Q: What is the target?

A: It is the 30S ribosomal protein S30 from Nonlabens, possibly just one domain of it.

Q: The target sequence is: MEVVFNYQHVTGSTELEAYTKEKLQTIFDRYDWVTRADVFFRLENTSSRETGMIANIRLSAPGPRLFAEESHDTFKESVAKAVDQLKTQCEKRKASLIDHA

The starting binder, a 78-residue minibinder, is: MTYEELLERYEEVQEGKQAVAEELQAYRRRFNQRQQETGPDEDSEEAYETFIENRDAFSARLDFFNSQLDELEEEMAQ

Structure prediction before any mutation:
Amino acid sequence: MEVVFNYQHVTGSTELEAYTKEKLQTIFDRYDWVTRADVFFRLENTSSRETGMIANIRLSAPGPRLFAEESHDTFKESVAKAVDQLKTQCEKRKASLIDHA
Amino acid sequence: MTYEELLERYEEVQEGKQAVAEELQAYRRRFNQRQQETGPDEDSEEAYETFIENRDAFSARLDFFNSQLDELEEEMAQ
């Protein structure tokens, strides 16, 4: 399983990458047909500090890729929320693959 | 413009920026919900490309508000 990080004018950290890999592992463990995750980090200038740390995650799988984007006041929260969104999408893709067998 | 008029304008621009930021968050939430509801088909790739284009348009609107705030801050500092 491959995880690729992309920082858009943001300094990365080994702690953030380790956290992100740990959260993504919960997907890889359950949905072994997911082969790769591309993770994009960037800042978003809003009027308050309640949002602005974007995690955009793209999962590679058979068929179309799966996408989620979250923006919160920490990258870790944005990652956790994006992974939750992707788990729901993975469950639906699993059901669709079974139905078309 | 007087200092008080500049402050009032500053607050109005701040409120406009906040409204756009809230609209963007709602739009992002709807994108995620749609991705969950649509399921695995080719529409998800097209929906993603559209989302990125619109998200970048929101960013440009926020940048515009930020430039207005910068200009007002310079005037208020005089």

Where do they meet?

A: The binder's two helices lie across the target's strands, around Arg42 to Ser47 and Phe67 to Ser71. The end of binder helix 1 and the following loop reach a target helix, from Gln85 to Ser96. All structures and outcomes here are computed predictions, unverified by experiment.

Q: Would you expect E37Y/N66A to destabilise the complex?

A: No, it is likely stabilised. Position 37 in helix 1 only grazes target Lys92, and position 66 in helix 2 only grazes target Asn45, before and after. Binder Leu62 and Asp63 now engage Asn45, while helix 1 loses some packing. The smaller alanine may let helix 2 settle closer, though neither edit is isolated. This becomes the working design.

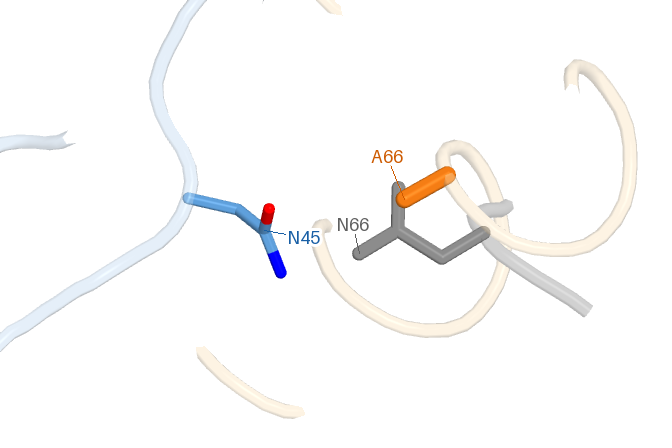
N66A beside target Asn45, with the old side chain gray, the new one orange and target residues blue. In every panel, a dashed line is a polar contact in that particular model; only those that persist from model to model count as bonds in the text.

Q: Would S44T/R55A be preferred over the working design?

A: No, the working design is predicted to bind far better. The variant has no reliable placement on the target. Both edits are in helix 2, where Ser44 makes little contact but Arg55 forms a salt bridge with target Glu69. Losing that charge pair is a plausible cause.

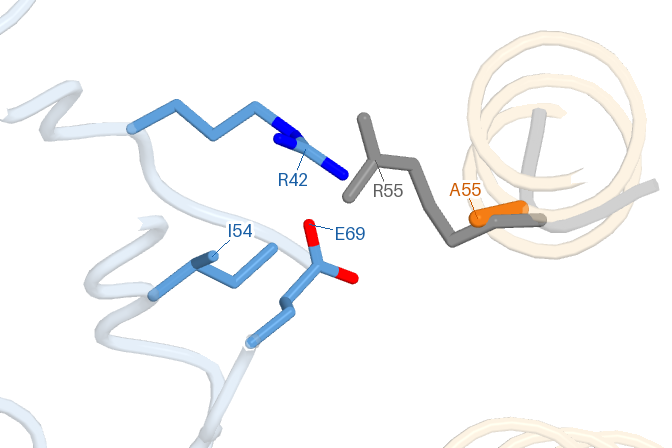
R55A with target Arg42, Ile54 and Glu69.

Q: Would Q18I/F51M be a step backward?

A: Yes, predicted binding worsens sharply, and the model cannot settle on a complex. Isoleucine cannot make the hydrogen bond from Gln18, in helix 1, to target Ser47. Methionine replaces the flat Phe51 ring that helix 2 rests against target Glu69. Either could matter.

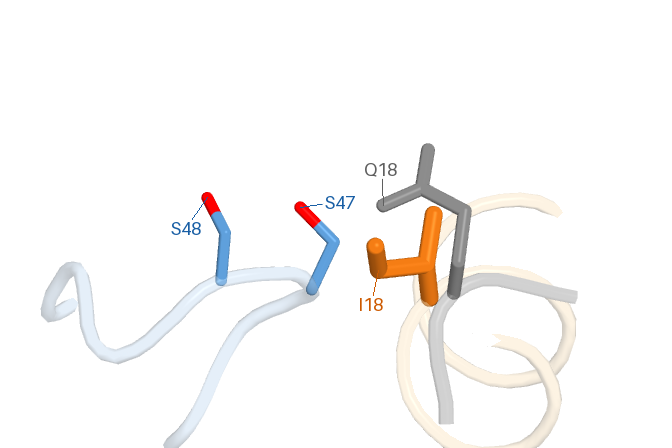
Q18I, overlaid on the working design's pose, with target Ser47 and Ser48.

Q: Is Q35A/D56A expected to keep, gain or lose binding?

A: It is likely to lose binding. In helix 1, Gln35 packs against target Gln89, which alanine hardly reaches. In helix 2, Ala56 gives up the aspartate's salt bridge to target Arg42. Both side chains seem too short to replace what they remove.

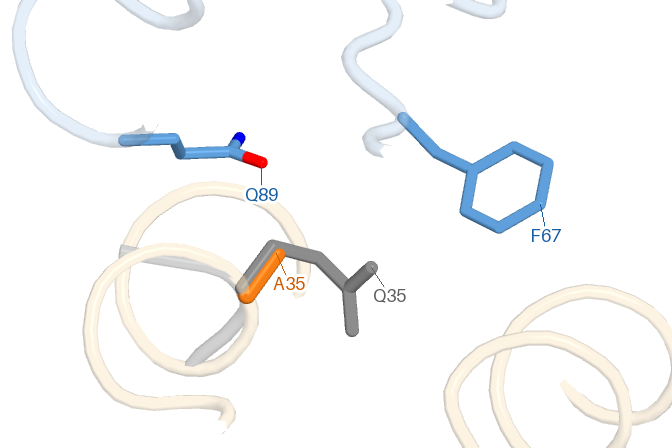
Q35A with target Phe67 and Gln89.

Q: Does binding survive S44Q/F51H/I52Y intact?

A: No, it is predicted to weaken greatly, with no dependable binding position. In helix 2, Ser44 and Ile52 only brush the target, and both grow larger, while the Phe51 ring against target Glu69 becomes more polar. Crowding or poorer packing could be responsible.

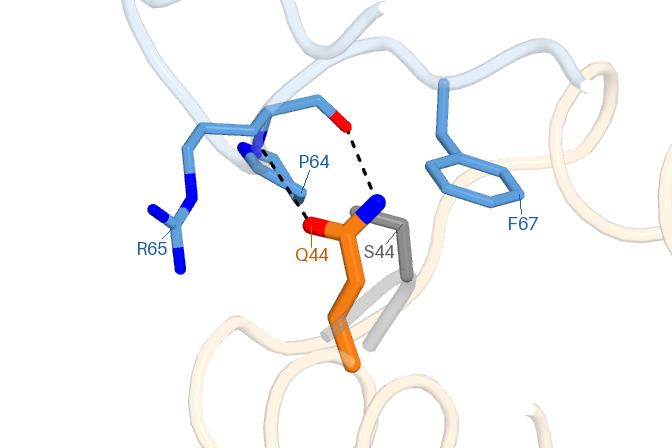
S44Q with target Pro64, Arg65 and Phe67.

Q: Would you expect Q14S/Q18N/R55H to destabilise the complex?

A: Yes, it is likely much destabilised, and its arrangement is uncertain. Gln14 in helix 1 has no lasting contact to lose. Shortening Gln18 may disturb its bond to target Ser47, and histidine, shorter and mostly neutral, is a poor substitute for Arg55 opposite target Glu69.

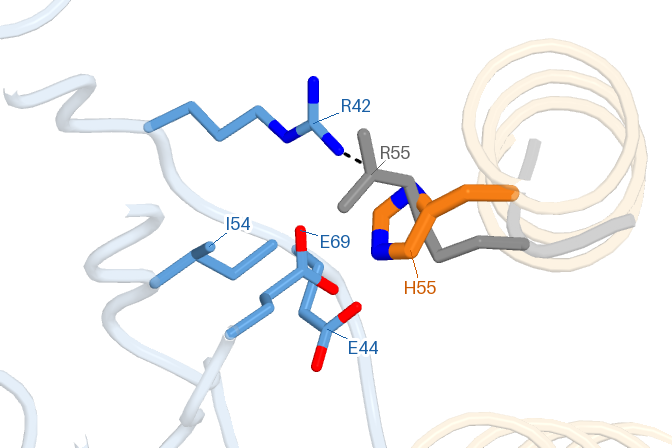
R55H with target Arg42, Glu44, Ile54 and Glu69.

Q: Would N32L/E45V/D70A be preferred for engaging the target?

A: No, the working design is expected to bind far better, and no convincing pose emerges. Asn32 in helix 1 hydrogen-bonds to target Glu70 and the Glu69 backbone, while Glu45 in helix 2 pairs with target Arg65. Hydrophobic side chains can do neither job. Binder Asp70 has no regular partner at this stage.

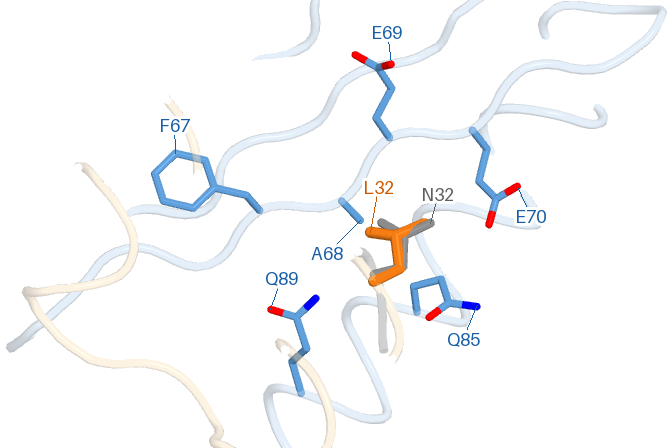
N32L, overlaid on the working design's pose, with target Glu69, Glu70 and Gln85.

Q: Would Y10M/E45F be a step backward?

A: Yes, modelled binding worsens greatly. Position 10 in helix 1 loses only a faint touch on target Arg49. Phe45, however, scarcely meets target Arg65, giving up the glutamate's salt bridge and its packing against target Phe67. That looks the larger loss.

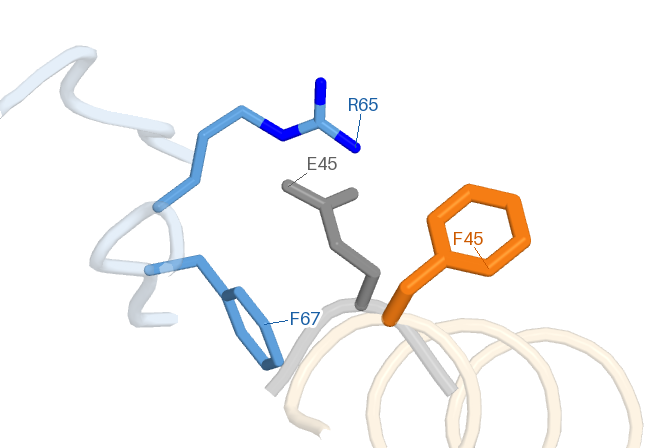
E45F with target Arg65 and Phe67.

Q: Should K17R/Q36I/E73K keep, gain or lose binding?

A: It is likely to keep it. In helix 1, Arg17 bonds to the backbone of target Asn45 instead of Thr46. Ile36 loses the hydrogen bond to target Gln85 but still packs against Thr88 and gains a backbone bond to Lys92. In helix 2, Lys73 drops the salt bridge to target Arg49. Gains and losses may cancel, and the working design stays.

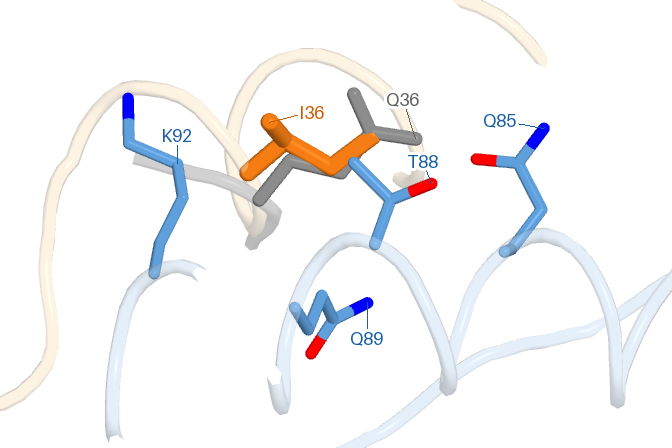
Q36I with target Gln85, Thr88, Gln89 and Lys92.

Q: Does binding survive Q18D/P40Q intact?

A: Yes, and it is predicted to improve. Asp18 still packs against target Ser47 but now hydrogen-bonds to the Ser48 backbone, as does binder Lys17. Binder Ala66 and Leu69 also engage target Arg49. In the binder's loop, Gln40 trades proline's packing on target Ser96 for a hydrogen bond and packing with Arg93. Both ends of the interface seem better secured, and both edits are carried forward.

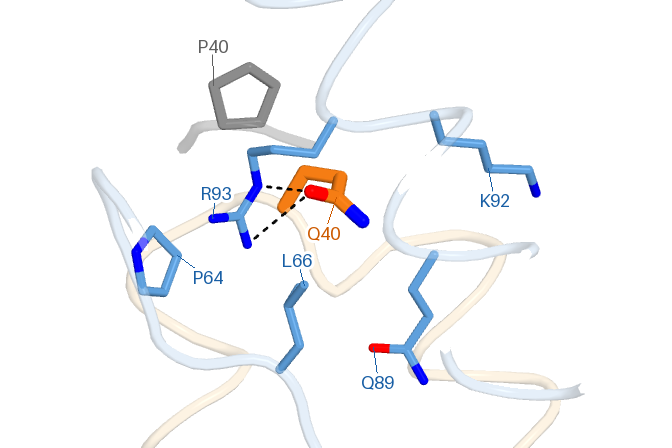
P40Q, with the old binder overlaid on the new pose, near target Gln89, Lys92 and Arg93.

Q: Would you expect R28Y/Y48M to destabilise the complex?

A: Yes, severely, according to the model, which finds no trustworthy pose. Arg28 in helix 1 bridges target Glu44 and Glu69, an acidic patch that neutral tyrosine cannot balance. In helix 2, methionine lacks the hydroxyl and ring with which Tyr48 meets target Asn56 and Phe67.

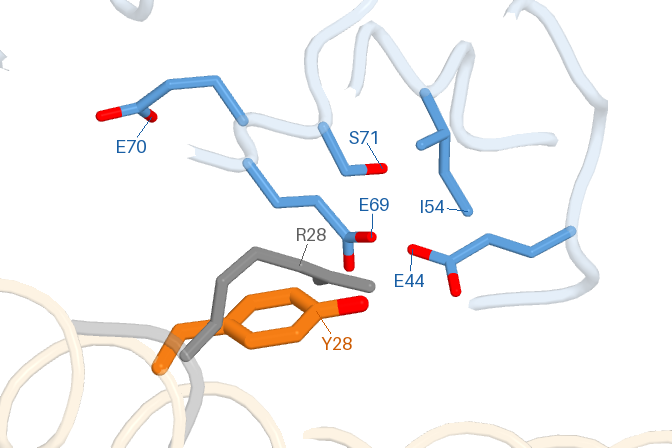
R28Y, overlaid on the working design's pose, with target Glu44, Glu69, Glu70 and Ser71.

Q: Would Q14M/A21R/S44M be preferred over the working design?

A: No, the working design is predicted to bind far better. Met14 makes no lasting contact, and Met44 packs against target Pro64. Ala21 in helix 1 nestles against target Thr46 and Ser47, but arginine keeps only Thr46. Binder Lys17 also loses its bonds to the target backbone, suggesting that the added bulk displaces this stretch.

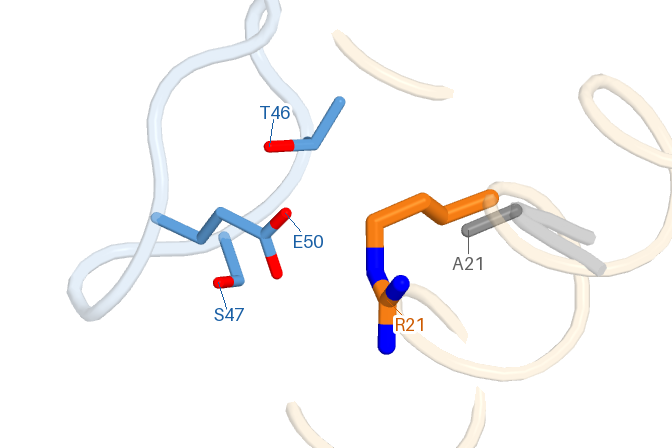
A21R with target Thr46, Ser47 and Glu50.

Q: Would Q40K/A66S be a step backward?

A: Yes, a large one in the predictions. Lys40 loses hold of target Arg93, perhaps because like charges repel. Ser66 hydrogen-bonds to target Asn45, but the backbone bond from this position to target Arg49 disappears.

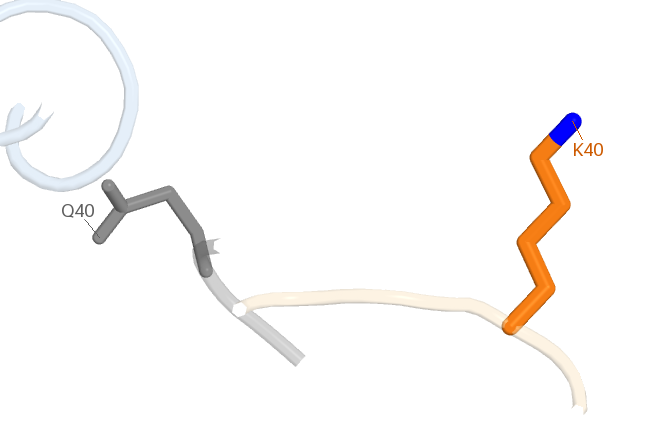
Q40K, with the old binder overlaid on the new pose and no target residue near enough to draw.

Q: Is A21K/Y48F expected to keep, gain or lose binding?

A: It is likely to lose a great deal. Lys21 finds a salt bridge with target Glu50, yet binder Lys17 and Asp18 lose their bonds to the target's Ser48 backbone, again suggesting little room at position 21. Phe48 keeps ring packing but cannot hydrogen-bond to target Asn56.

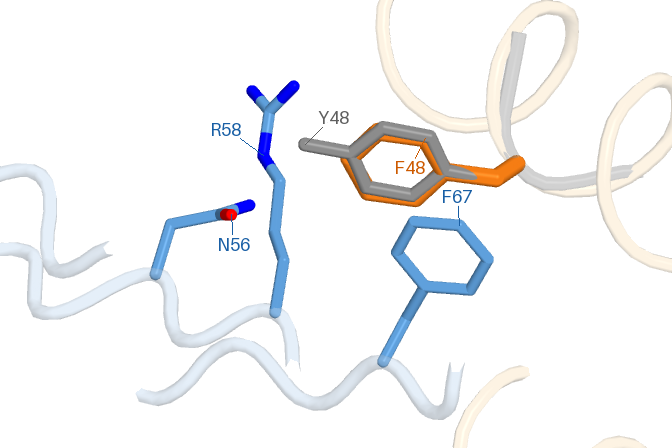
Y48F with target Asn56, Arg58 and Phe67.

Q: Does binding survive Q36N/E45Y intact?

A: No, it is predicted to weaken. Asn36 keeps target Gln85 and Thr88 but loses the backbone bond to Lys92. Tyr45 packs against target Pro64 instead of pairing with Arg65, and binder Arg28 and Asn32 loosen around target Glu69. Every replacement of Glu45 so far removes its charge, a plausible common fault.

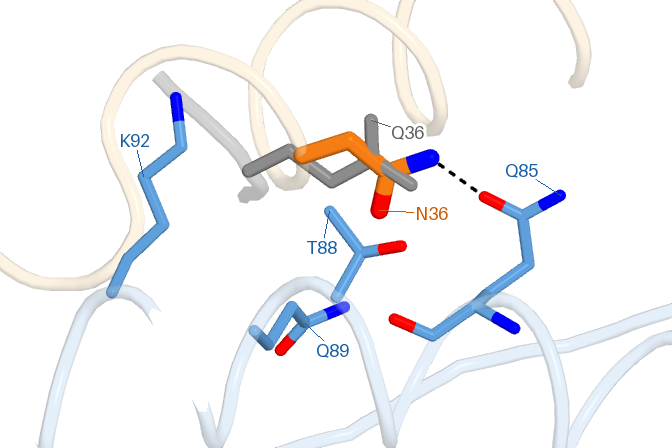
Q36N with target Gln85, Thr88, Gln89 and Lys92.

Q: Would you expect D18Y/E73P to destabilise the complex?

A: Yes, it is likely destabilised. Tyr18 loses the aspartate's contacts with target Ser47 and Ser48. Pro73 gives up the salt bridge to target Arg49 and may distort helix 2, where Ala66 and Leu69 also release that arginine. Lys73 lacks the same bridge in a tolerated variant, so that loss alone is probably not the explanation.

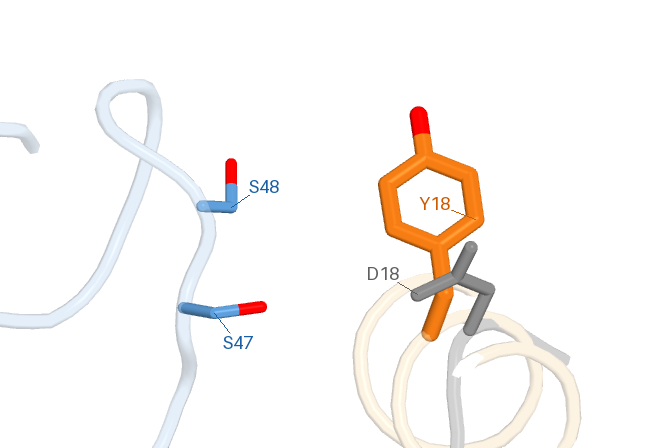
D18Y with target Ser47 and Ser48.

Q: Would Q14L/Y37Q/Q40D be preferred for engaging the target?

A: Yes, it is predicted to bind better. Leu14 packs against target Ser48, which glutamine only skims. Gln37 takes over the backbone bond to target Lys92 from binder Gln36. Asp40 forms a salt bridge with target Arg93, a natural charge match, though the credit cannot be divided. All three edits join the working design.

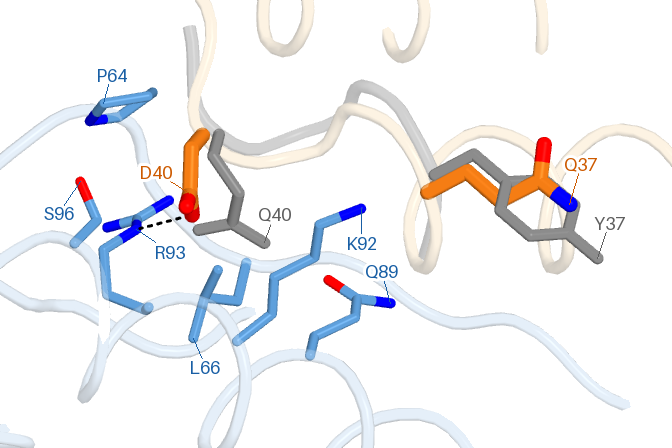
Q40D and Y37Q with target Gln89, Lys92, Arg93 and Ser96.

Q: Would Q35M/D40Q be a step backward?

A: No, the prediction is more like standing still. Met35 packs against target Phe67. Gln40 replaces the salt bridge with hydrogen bonds to target Arg93 and the Gln89 backbone, while binder Gln37 loses its bond to target Lys92. The exchanges seem to balance, so the working design stays.

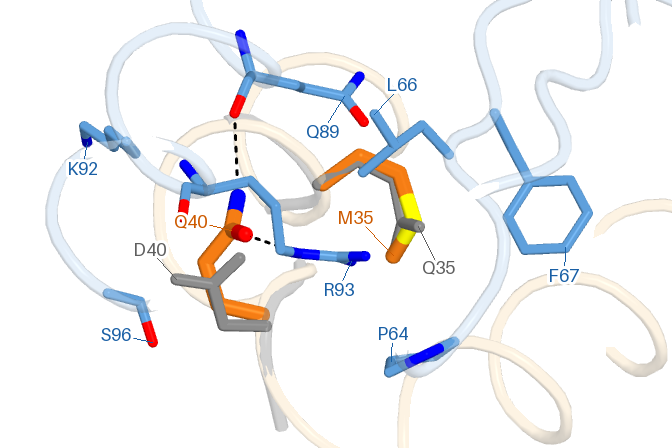
D40Q and Q35M with target Phe67, Gln89, Lys92 and Arg93.

Q: Which design comes out best overall?

A: The one carrying Q14L/Q18D/E37Q/P40D/N66A. It is predicted to bind far better than the start, with a confidently modelled interface.

Its sequence is: MTYEELLERYEEVLEGKDAVAEELQAYRRRFNQRQQQTGDDEDSEEAYETFIENRDAFSARLDFFASQLDELEEEMAQ

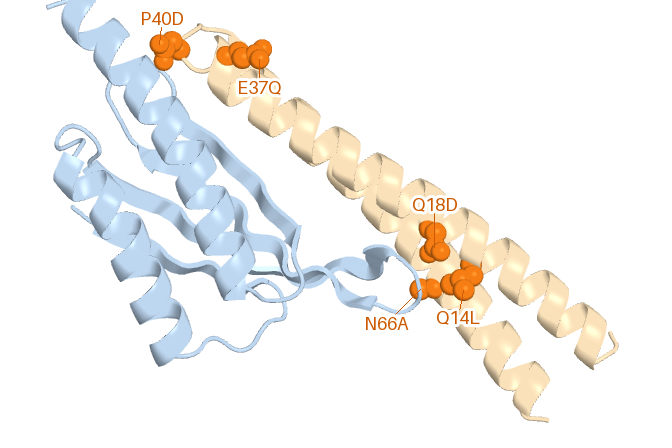
The final complex, with the target pale blue, the binder pale orange and side chains that differ from the start as orange spheres.

Q: What does this target want from a binder?

A: The predictions favor matched charges and well-placed hydrogen bonds, although every variant combines edits, so individual roles are inferred. At the centre, they favor binder Arg28 and Arg55 against the acidic patch around target Glu69, with Asn32 bonding to the strand and the rings of Phe31, Tyr48 and Phe51 packing nearby.

Around that centre, acidic side chains suit the target's arginines: binder Glu45 for Arg65, Asp56 for Arg42, and Asp70 and Glu73 for Arg49. Binder position 40 suits aspartate or glutamine, facing target Arg93. Along target Thr46 to Ser48, the predictions favor binder Leu14, a basic residue at 17, Asp18 and a small Ala21, with Ala66 close by on helix 2.

They disfavor long side chains at binder position 21, large hydrophobic ones at 18, lysine at 40, proline at 73, and removing the charge from Arg28, Glu45 or Arg55.